# A helical minibinder against a Rhodanobacter lipoprotein

A surface that mixes small nonpolar side chains, exposed backbone and acidic loops poses a problem of balance. A binder must cover the nonpolar parts while compensating any polar group that it deprives of water. Here the surface belongs to a Rhodanobacter lipoprotein with a Yx(FWY)xxD motif, and its partner is a 71-residue minibinder.

Target sequence: MFRRVAMLLMLSGTAAAGAVPQRGAQGVLVGSGGQTLYTYDLDGSSGHSRCDGSCAVVWPPYLADSQARPIGDYSVTTRTDGSRQWAYRKHPLYLFAGDDKPGDRDGDGVNGSWHVVP

Starting binder: DDPKVKEVKEMGKNFYNILKKSKMSIEKKVRLYKKVKPKLYELPKNNEELIKLLDEFFSEMAELLEELAKQ

The two are predicted to dock like this:
């Protein structure tokens, strides 16, 4: 009977917001789950994402939680919908919906505009 | 010239090129297609013109995936 109470506590709704990026085993930036991170050339070093709406469905932003703070080359930018996104040297960072597991980098070079971050 | 129509057309072209030109396996391309399609249909809400554009693009993408699967 009381097993259900313990199961409820284990579902405490942890957001999938990621910790500060780091370099993975392949020498490129990865998120906290080991996911390959990408930059978008149209953003440049502006600190502003130009990948919203339908673009963000294919290239989800690598989100920062409410407690994330700038550190070193990493900063946090605010998207038009109010969510917070990690940036590296003022380049907003993204995931690729086509990557299935850590180590996948199938977004690299897509449309000549998306790049892993060495 | 509706900016939302322009956005959907540009997105459709870009996504089609991802499926056509990417080195991903056909199985990964199909998973990407299935993951993206329902989320894109949420964006136009009840806008019939945008929904019709998405119908056309996903019909073309399904044909592309069938063609690639024969290779």
């Amino acid at each position: 009977m009381f097993r259900r109470v313990a199961m409820l506590l284990m579902l405490s709704g942890t957001a999938a917001a990621g910790a500060v990026p780091q370099r993975g085993a392949q020498g490129v930036l990865v998120g906290s789950g080991g996911q390959t991170l990408y930059t978008y050339d149209l953003d440049g070093s502006s600190g502003h994402s130009r990948c919203d709406g339908s673009c963000a469905v294919v290239w989800p932003p690598y989100l920062a939680d409410s407690q994330a703070r700038p550190i070193g080359d990493y900063s946090v930018t605010t998207r038009t919908d109010g969510s917070r996104q990690w940036a590296y040297r003022k380049h907003p960072l993204y995931l690729f919906a086509g990557d299935d597991k850590p180590g996948d980098r199938d977004g690299d070079g897509v449309n000549g505009s998306w790049h892993v971050v060495p | 010239d509706d900016p939302k129509v322009k956005e959907v057309k540009e997105m459709g072209k870009n996504f089609y090129n991802i499926l056509k030109k990417s080195k991903m396996s056909i199985e990964k391309k199909v998973r990407l297609y299935k993951k993206v399609k329902p989320k894109l249909y949420e964006l136009p809400k009840n806008n019939e013109e945008l929904i019709k554009l998405l119908d056309e693009f996903f019909s073309e993408m399904a044909e592309l995936l069938e063609e690639l699967a024969k290779q």

Every structure and binding outcome here comes from computation rather than measurement.

## The target's helix and neighbouring loops

The first design makes the replacement Leu40Gln in binder helix 2, where leucine rests against target Ser54 and Val57. This binder is predicted to fall far short of the starting design, and it cannot be placed reliably on the target. A polar amide is probably a poor substitute for leucine beside a valine.

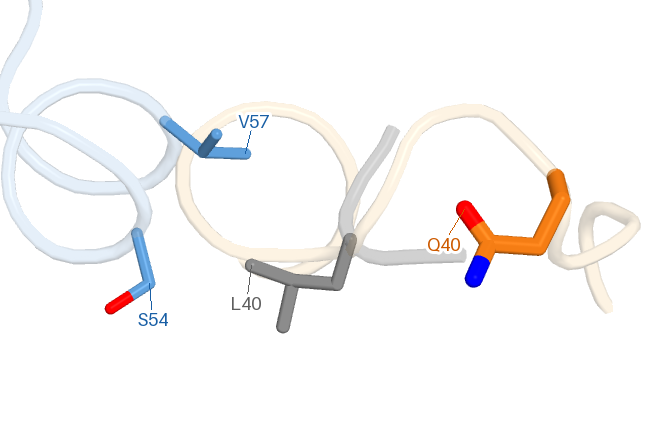
Leu40Gln is laid onto the earlier pose by target Ser54 and Val57, with the old side chain gray, the new one orange and target residues blue. Each close-up shows one of several predicted models, with close polar atoms joined by dashes; the text counts only contacts that most of the models share.

Asn14Leu changes a helix 1 residue that only grazes target Asn111. The computed result is impaired binding. Leucine makes the same marginal contact, so the contacts leave the loss unexplained.

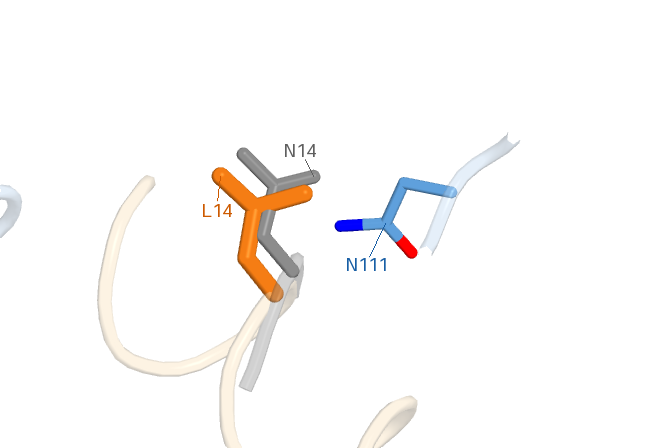
Asn14Leu is shown beside target Asn111.

Ile18Trp enlarges a helix 1 side chain that lies against target Val110. With it, predicted affinity falls. Tryptophan also reaches target Phe96, but the binder shifts and its Glu7 and Met11 lose hold of target Ser54. The bulky ring seems to gain local contact at the expense of the overall fit.

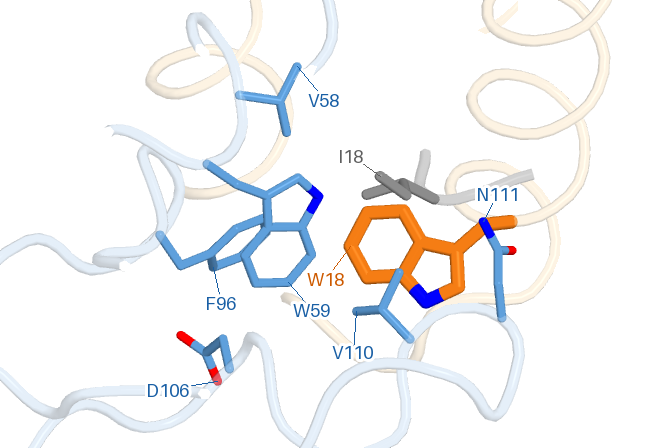
Ile18Trp is shown among target residues including Trp59, Phe96 and Val110.

Phe15Lys/Lys28Ala replaces a helix 1 ring that brushes target Val58 and a helix 2 lysine that forms salt bridges with target Asp104 and Asp106. In silico, the pair should lower affinity sharply. No dependable pose emerges, and either the lost salt bridges or a new charge beside valine could be responsible.

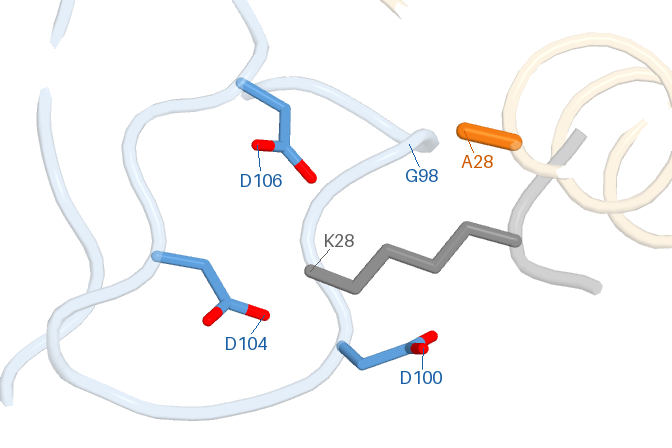
Lys28Ala is shown with target Gly98, Asp100, Asp104 and Asp106.

Lys39Arg/Leu40Ala alters helix 2 neighbours that both touch target Val57, with the leucine also meeting target Ser54. This binder is predicted to underperform the best design so far, still the starting sequence. Arginine keeps the valine contact, whereas alanine scarcely reaches it, which suggests that the shorter side chain leaves a gap.

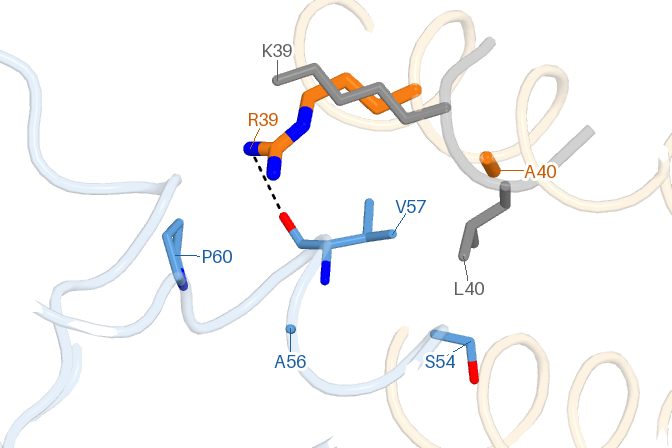
Lys39Arg/Leu40Ala is shown with target Ser54, Ala56, Val57 and Pro60.

## The rim and the binder's outer surface

Lys52Ala removes a helix 3 charge that has no lasting contact with the target. The modelled result is no net effect on binding. Alanine is equally uninvolved, and although binder Val36 loses contact with target Val57, there is no evident cost.

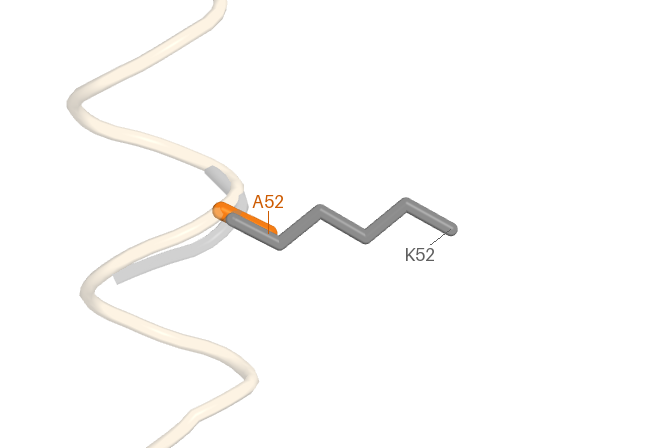
Lys52Ala is shown with no target residue near enough to draw.

Asn17Ser shortens a helix 1 residue in glancing contact with target Asn111. Predicted affinity stays about where it was. Serine forms a hydrogen bond to that asparagine, but such a bond may merely replace one to water.

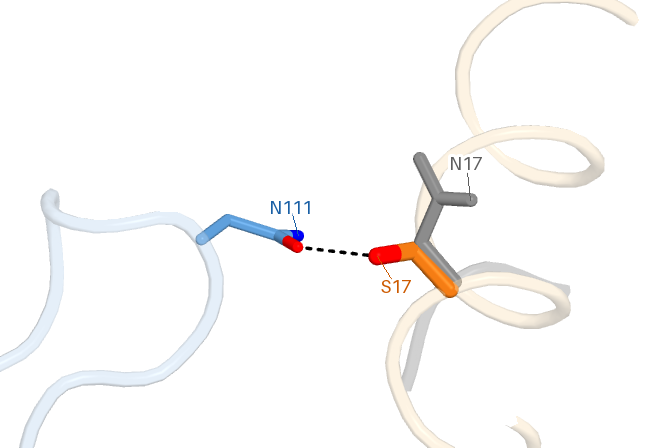
Asn17Ser is shown beside target Asn111.

Lys9Glu/Glu56Lys reverses charges on helices 1 and 3, where neither residue steadily touches the target. By calculation, this should not appreciably alter affinity. The new side chains also stay clear of the interface, which probably explains the indifference.

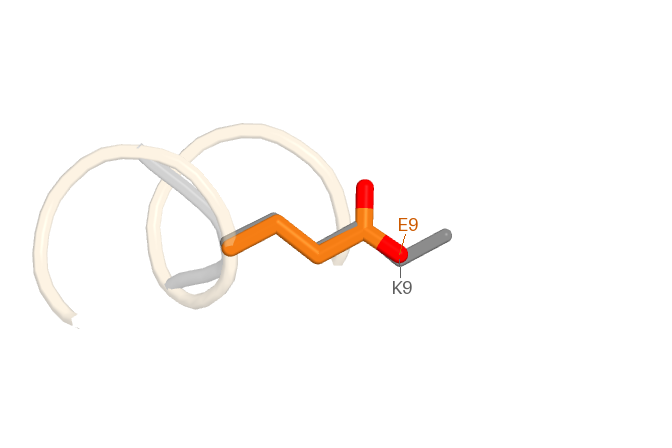
Lys9Glu is shown with no target residue in drawing range.

Lys39Arg now appears alone, at a position resting on target Val57. This binder roughly matches the best design so far in predicted binding. Arginine preserves the contact, presumably through its similar hydrocarbon stem, which points to Leu40Ala as the cause of the earlier pair's loss.

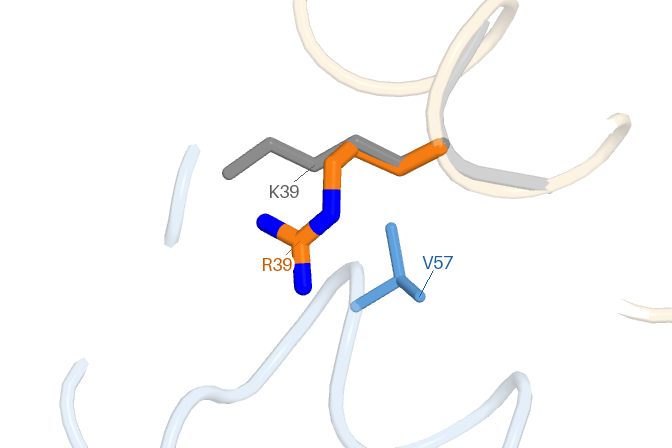
Lys39Arg is shown against target Val57.

## The nonpolar face, from target Val57 to Val110

Leu40His puts an imidazole ring where leucine meets target Ser54 and Val57. What follows is a large impairment of predicted binding. Histidine finds no steady partner, and binder Lys39 and Leu43 lose their packing too. A flat, polar ring apparently cannot seat this part of helix 2 as leucine does.

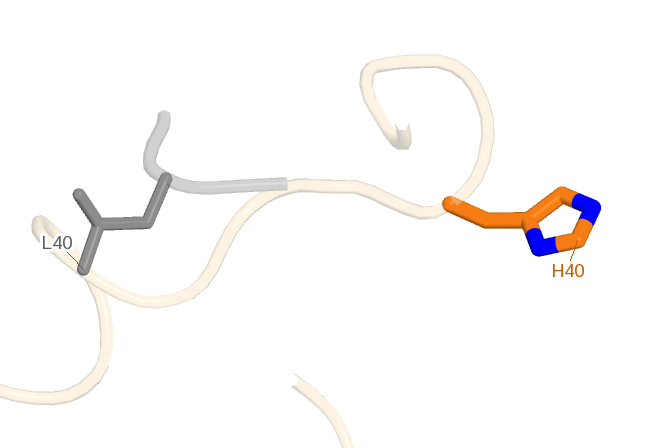
Leu40His is shown with the old binder laid onto the new pose and no target residue close enough to draw.

Ile18Val trims the side chain that contacts target Val110. With this replacement, computed affinity falls. Valine touches target Phe96 and Val110, and binder Phe15 settles onto target Val58, so the contacts offer no clear explanation. Since tryptophan also fares worse, isoleucine may be close to the preferred size.

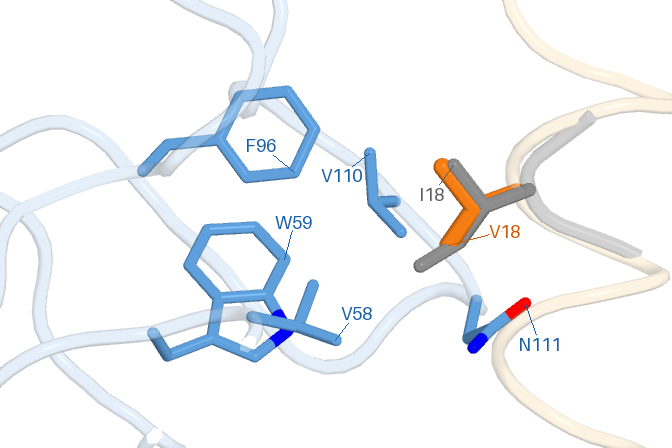
Ile18Val is shown among target residues including Val58, Phe96 and Val110.

Asn14Phe/Ile18Arg changes the helix 1 residues that respectively skim target Asn111 and lean on target Val110. In silico, affinity should drop steeply. The complex has no trustworthy arrangement. A charge at a nonpolar contact is a plausible cause, but the phenylalanine may contribute.

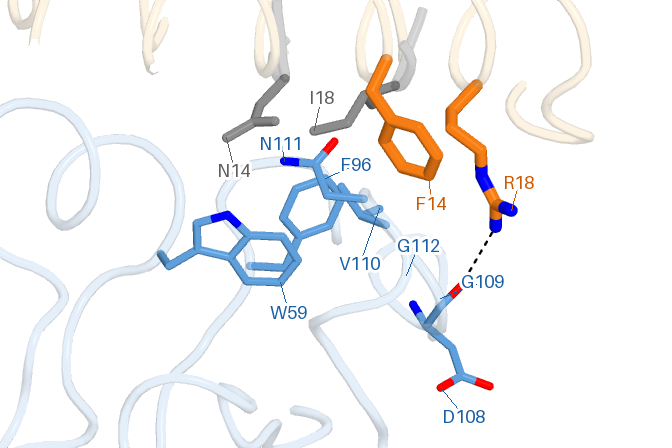
Asn14Phe/Ile18Arg is shown with target residues including Trp59, Phe96, Val110 and Asn111.

Met11Phe introduces a ring where helix 1 touches target Ser54. This binder is predicted to outperform the starting sequence and becomes the best design so far, making Phe11 the first replacement carried forward. Phenylalanine keeps the serine contact and extends to target Val58. Binder Phe15 also closes onto that valine, and binder Glu7 onto the serine. The rigid ring probably fills this space more completely than flexible methionine.

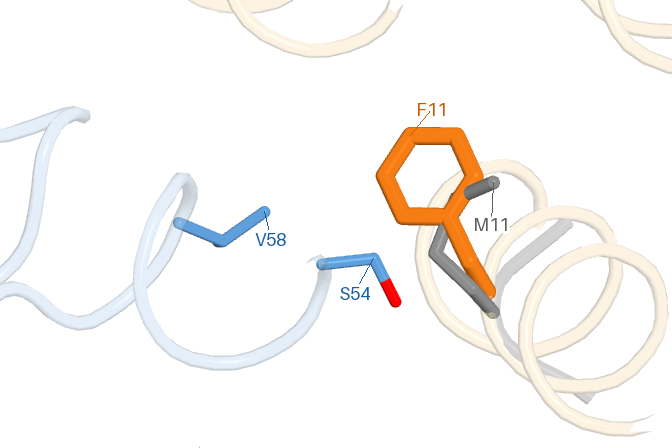
Met11Phe is shown with target Ser54 and Val58.

Asn14Lys/Asn46Asp replaces one asparagine at the fringe of target Asn111 and another in a binder loop with no stable target contact. The computed consequence is essentially no change in binding. Lys14 gains a hydrogen bond with target Asn111, involving backbone, while binder Asp46 remains unengaged. As at binder position 17, bonding to this asparagine seems to add little, and neither replacement is kept.

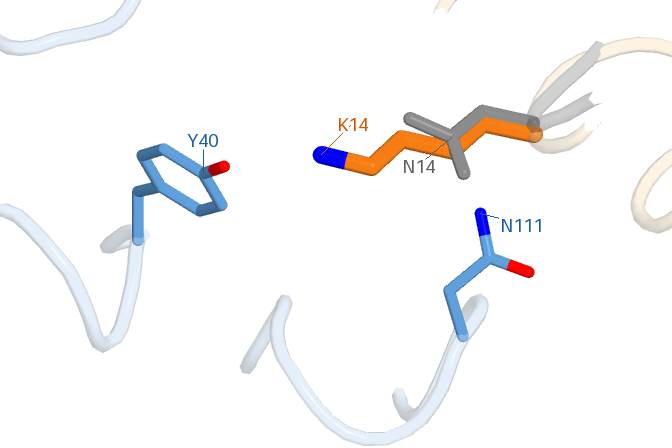
Asn14Lys is shown with target Tyr40 and Asn111.

## Along the binder's second helix

Leu32Ile/Val36Phe alters the leucine lying over target Ala97 and Gly98 and the valine facing target Val57 and Val58. With this pair, predicted affinity falls a long way, and no reliable pose is found. Branching nearer the backbone or adding a large ring could each spoil a close fit, but their effects are not separated.

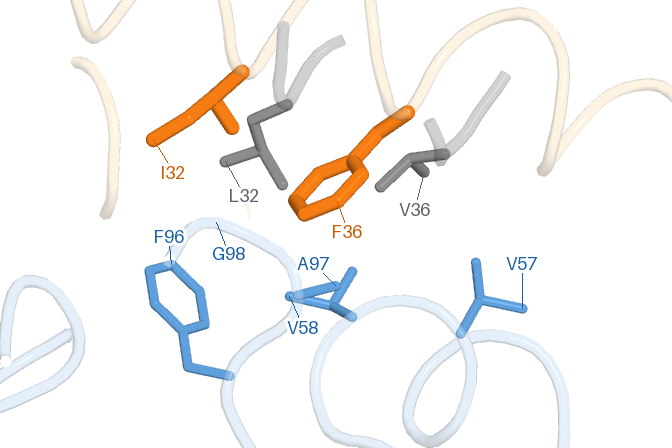
Leu32Ile/Val36Phe is shown with target Val57, Val58, Phe96, Ala97 and Gly98.

Leu40Gln/Glu60Lys combines replacement of the leucine on target Ser54 and Val57 with a charge reversal on helix 3, outside the interface. The model indicates that affinity should be much lower. Neither new residue holds a target contact, the pose shifts, and binder Glu7, Lys39 and Leu43 lose packing. Glutamine is the likelier cause, given its earlier behaviour.

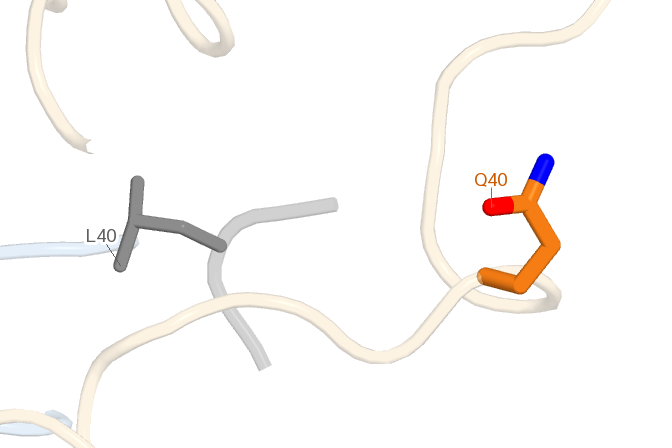
Leu40Gln is shown with the old binder laid onto the new pose and no target residue within drawing distance.

Phe15Ile/Lys39Tyr exchanges the residues packed against target Val58 and Val57, respectively. This binder is predicted to trail the best design so far by a wide margin. Both new side chains keep those partners, but binder Val36 leaves target Val58, and binder Leu40 loses target Ser54 and Val57. Either replacement might act by displacing these neighbours.

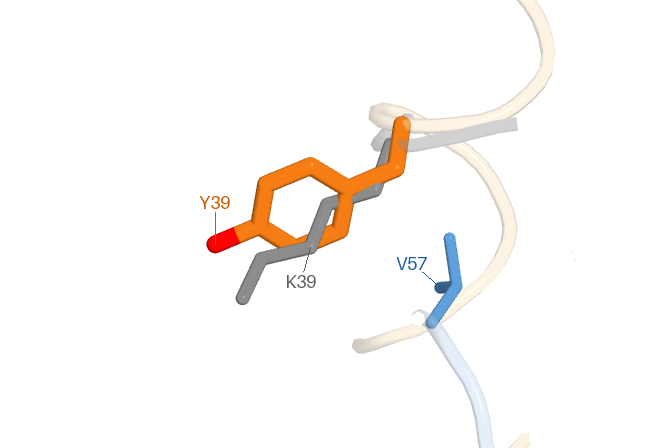
Lys39Tyr is shown against target Val57.

Leu40Gln is next made alone in the Phe11 binder, again replacing the contact with target Ser54 and Val57. The predicted result is severe impairment, with no credible pose. The improved packing on helix 1 apparently cannot compensate for losing this leucine.

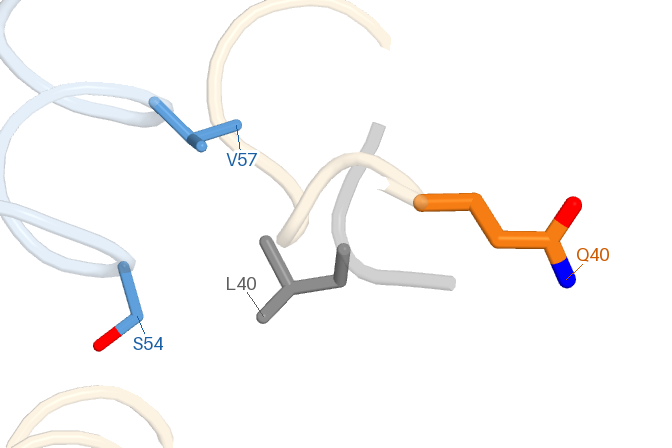
Leu40Gln is laid onto the earlier design's pose beside target Ser54 and Val57.

Pro44Met/Ser59Ala changes residues on helices 2 and 3, neither in steady contact with the target. With this pair, predicted affinity rises, and both replacements are kept. Methionine only brushes target Ser54, and alanine makes no lasting contact. Elsewhere, binder Leu43 gains packing with target Gly53, and binder Lys28 with target Asp100. Both new residues favor helices more than those they replace, so the benefit may be structural, though neither can be credited alone.

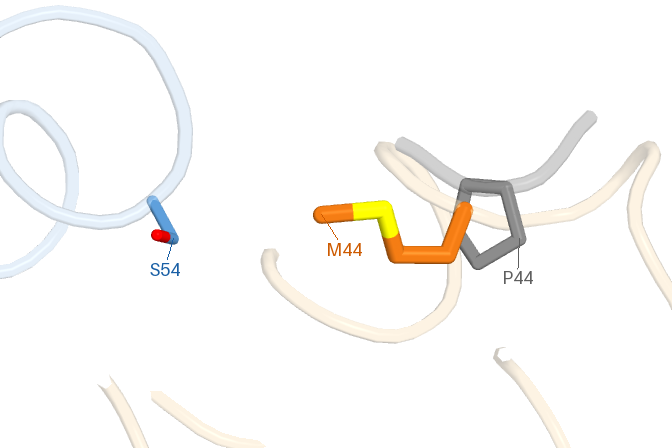
Pro44Met is shown near target Ser54.

## The interface as a whole

The best design overall carries Met11Phe/Pro44Met/Ser59Ala. It is predicted to bind far better than the starting design, and its interface is modelled with confidence.

Final binder: DDPKVKEVKEFGKNFYNILKKSKMSIEKKVRLYKKVKPKLYELMKNNEELIKLLDEFFAEMAELLEELAKQ

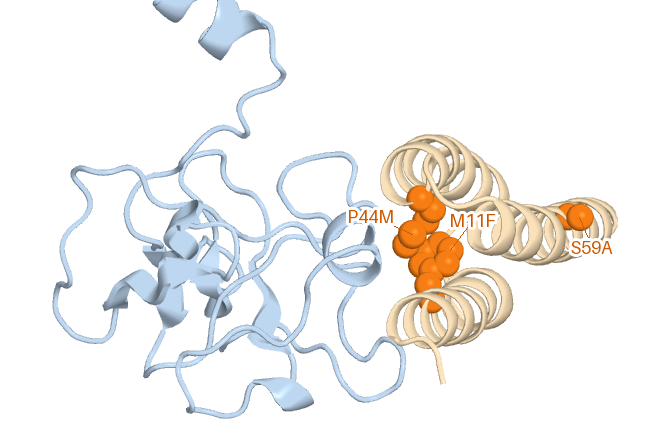
The final complex is shown with the target pale blue, the binder pale orange and the side chains that differ from the start as orange spheres.

The predictions favor closely fitted nonpolar side chains around target Ser54, Val57 and Val58. On the binder, this means phenylalanine at position 11 and leucine at 40, supported by Phe15, Val36 and Leu43, with either lysine or arginine at 39. Isoleucine is preferred at binder position 18, against target Phe96 and Val110, while binder Met24 and Leu32 cover the target loop from Phe96 to Gly98. Binder Met44 and Ala59 are favored as a pair.

Polar contacts complete the modelled interface, although none of these is tested alone. Binder Glu7 hydrogen-bonds to target Ser54, binder Lys28 pairs with target Asp104 and Asp106, and binder Arg31 and Lys35 pair with target Asp100.

The predictions argue against polar or small residues at binder position 40, resizing at 18 and leucine at 14. Paired replacements also suggest caution with charges at 15 and 18 and with rings at 36 and 39. Remote charge changes and extra hydrogen bonds to target Asn111 bring no computed gain. Added packing is favored where it leaves the neighbouring contacts in place.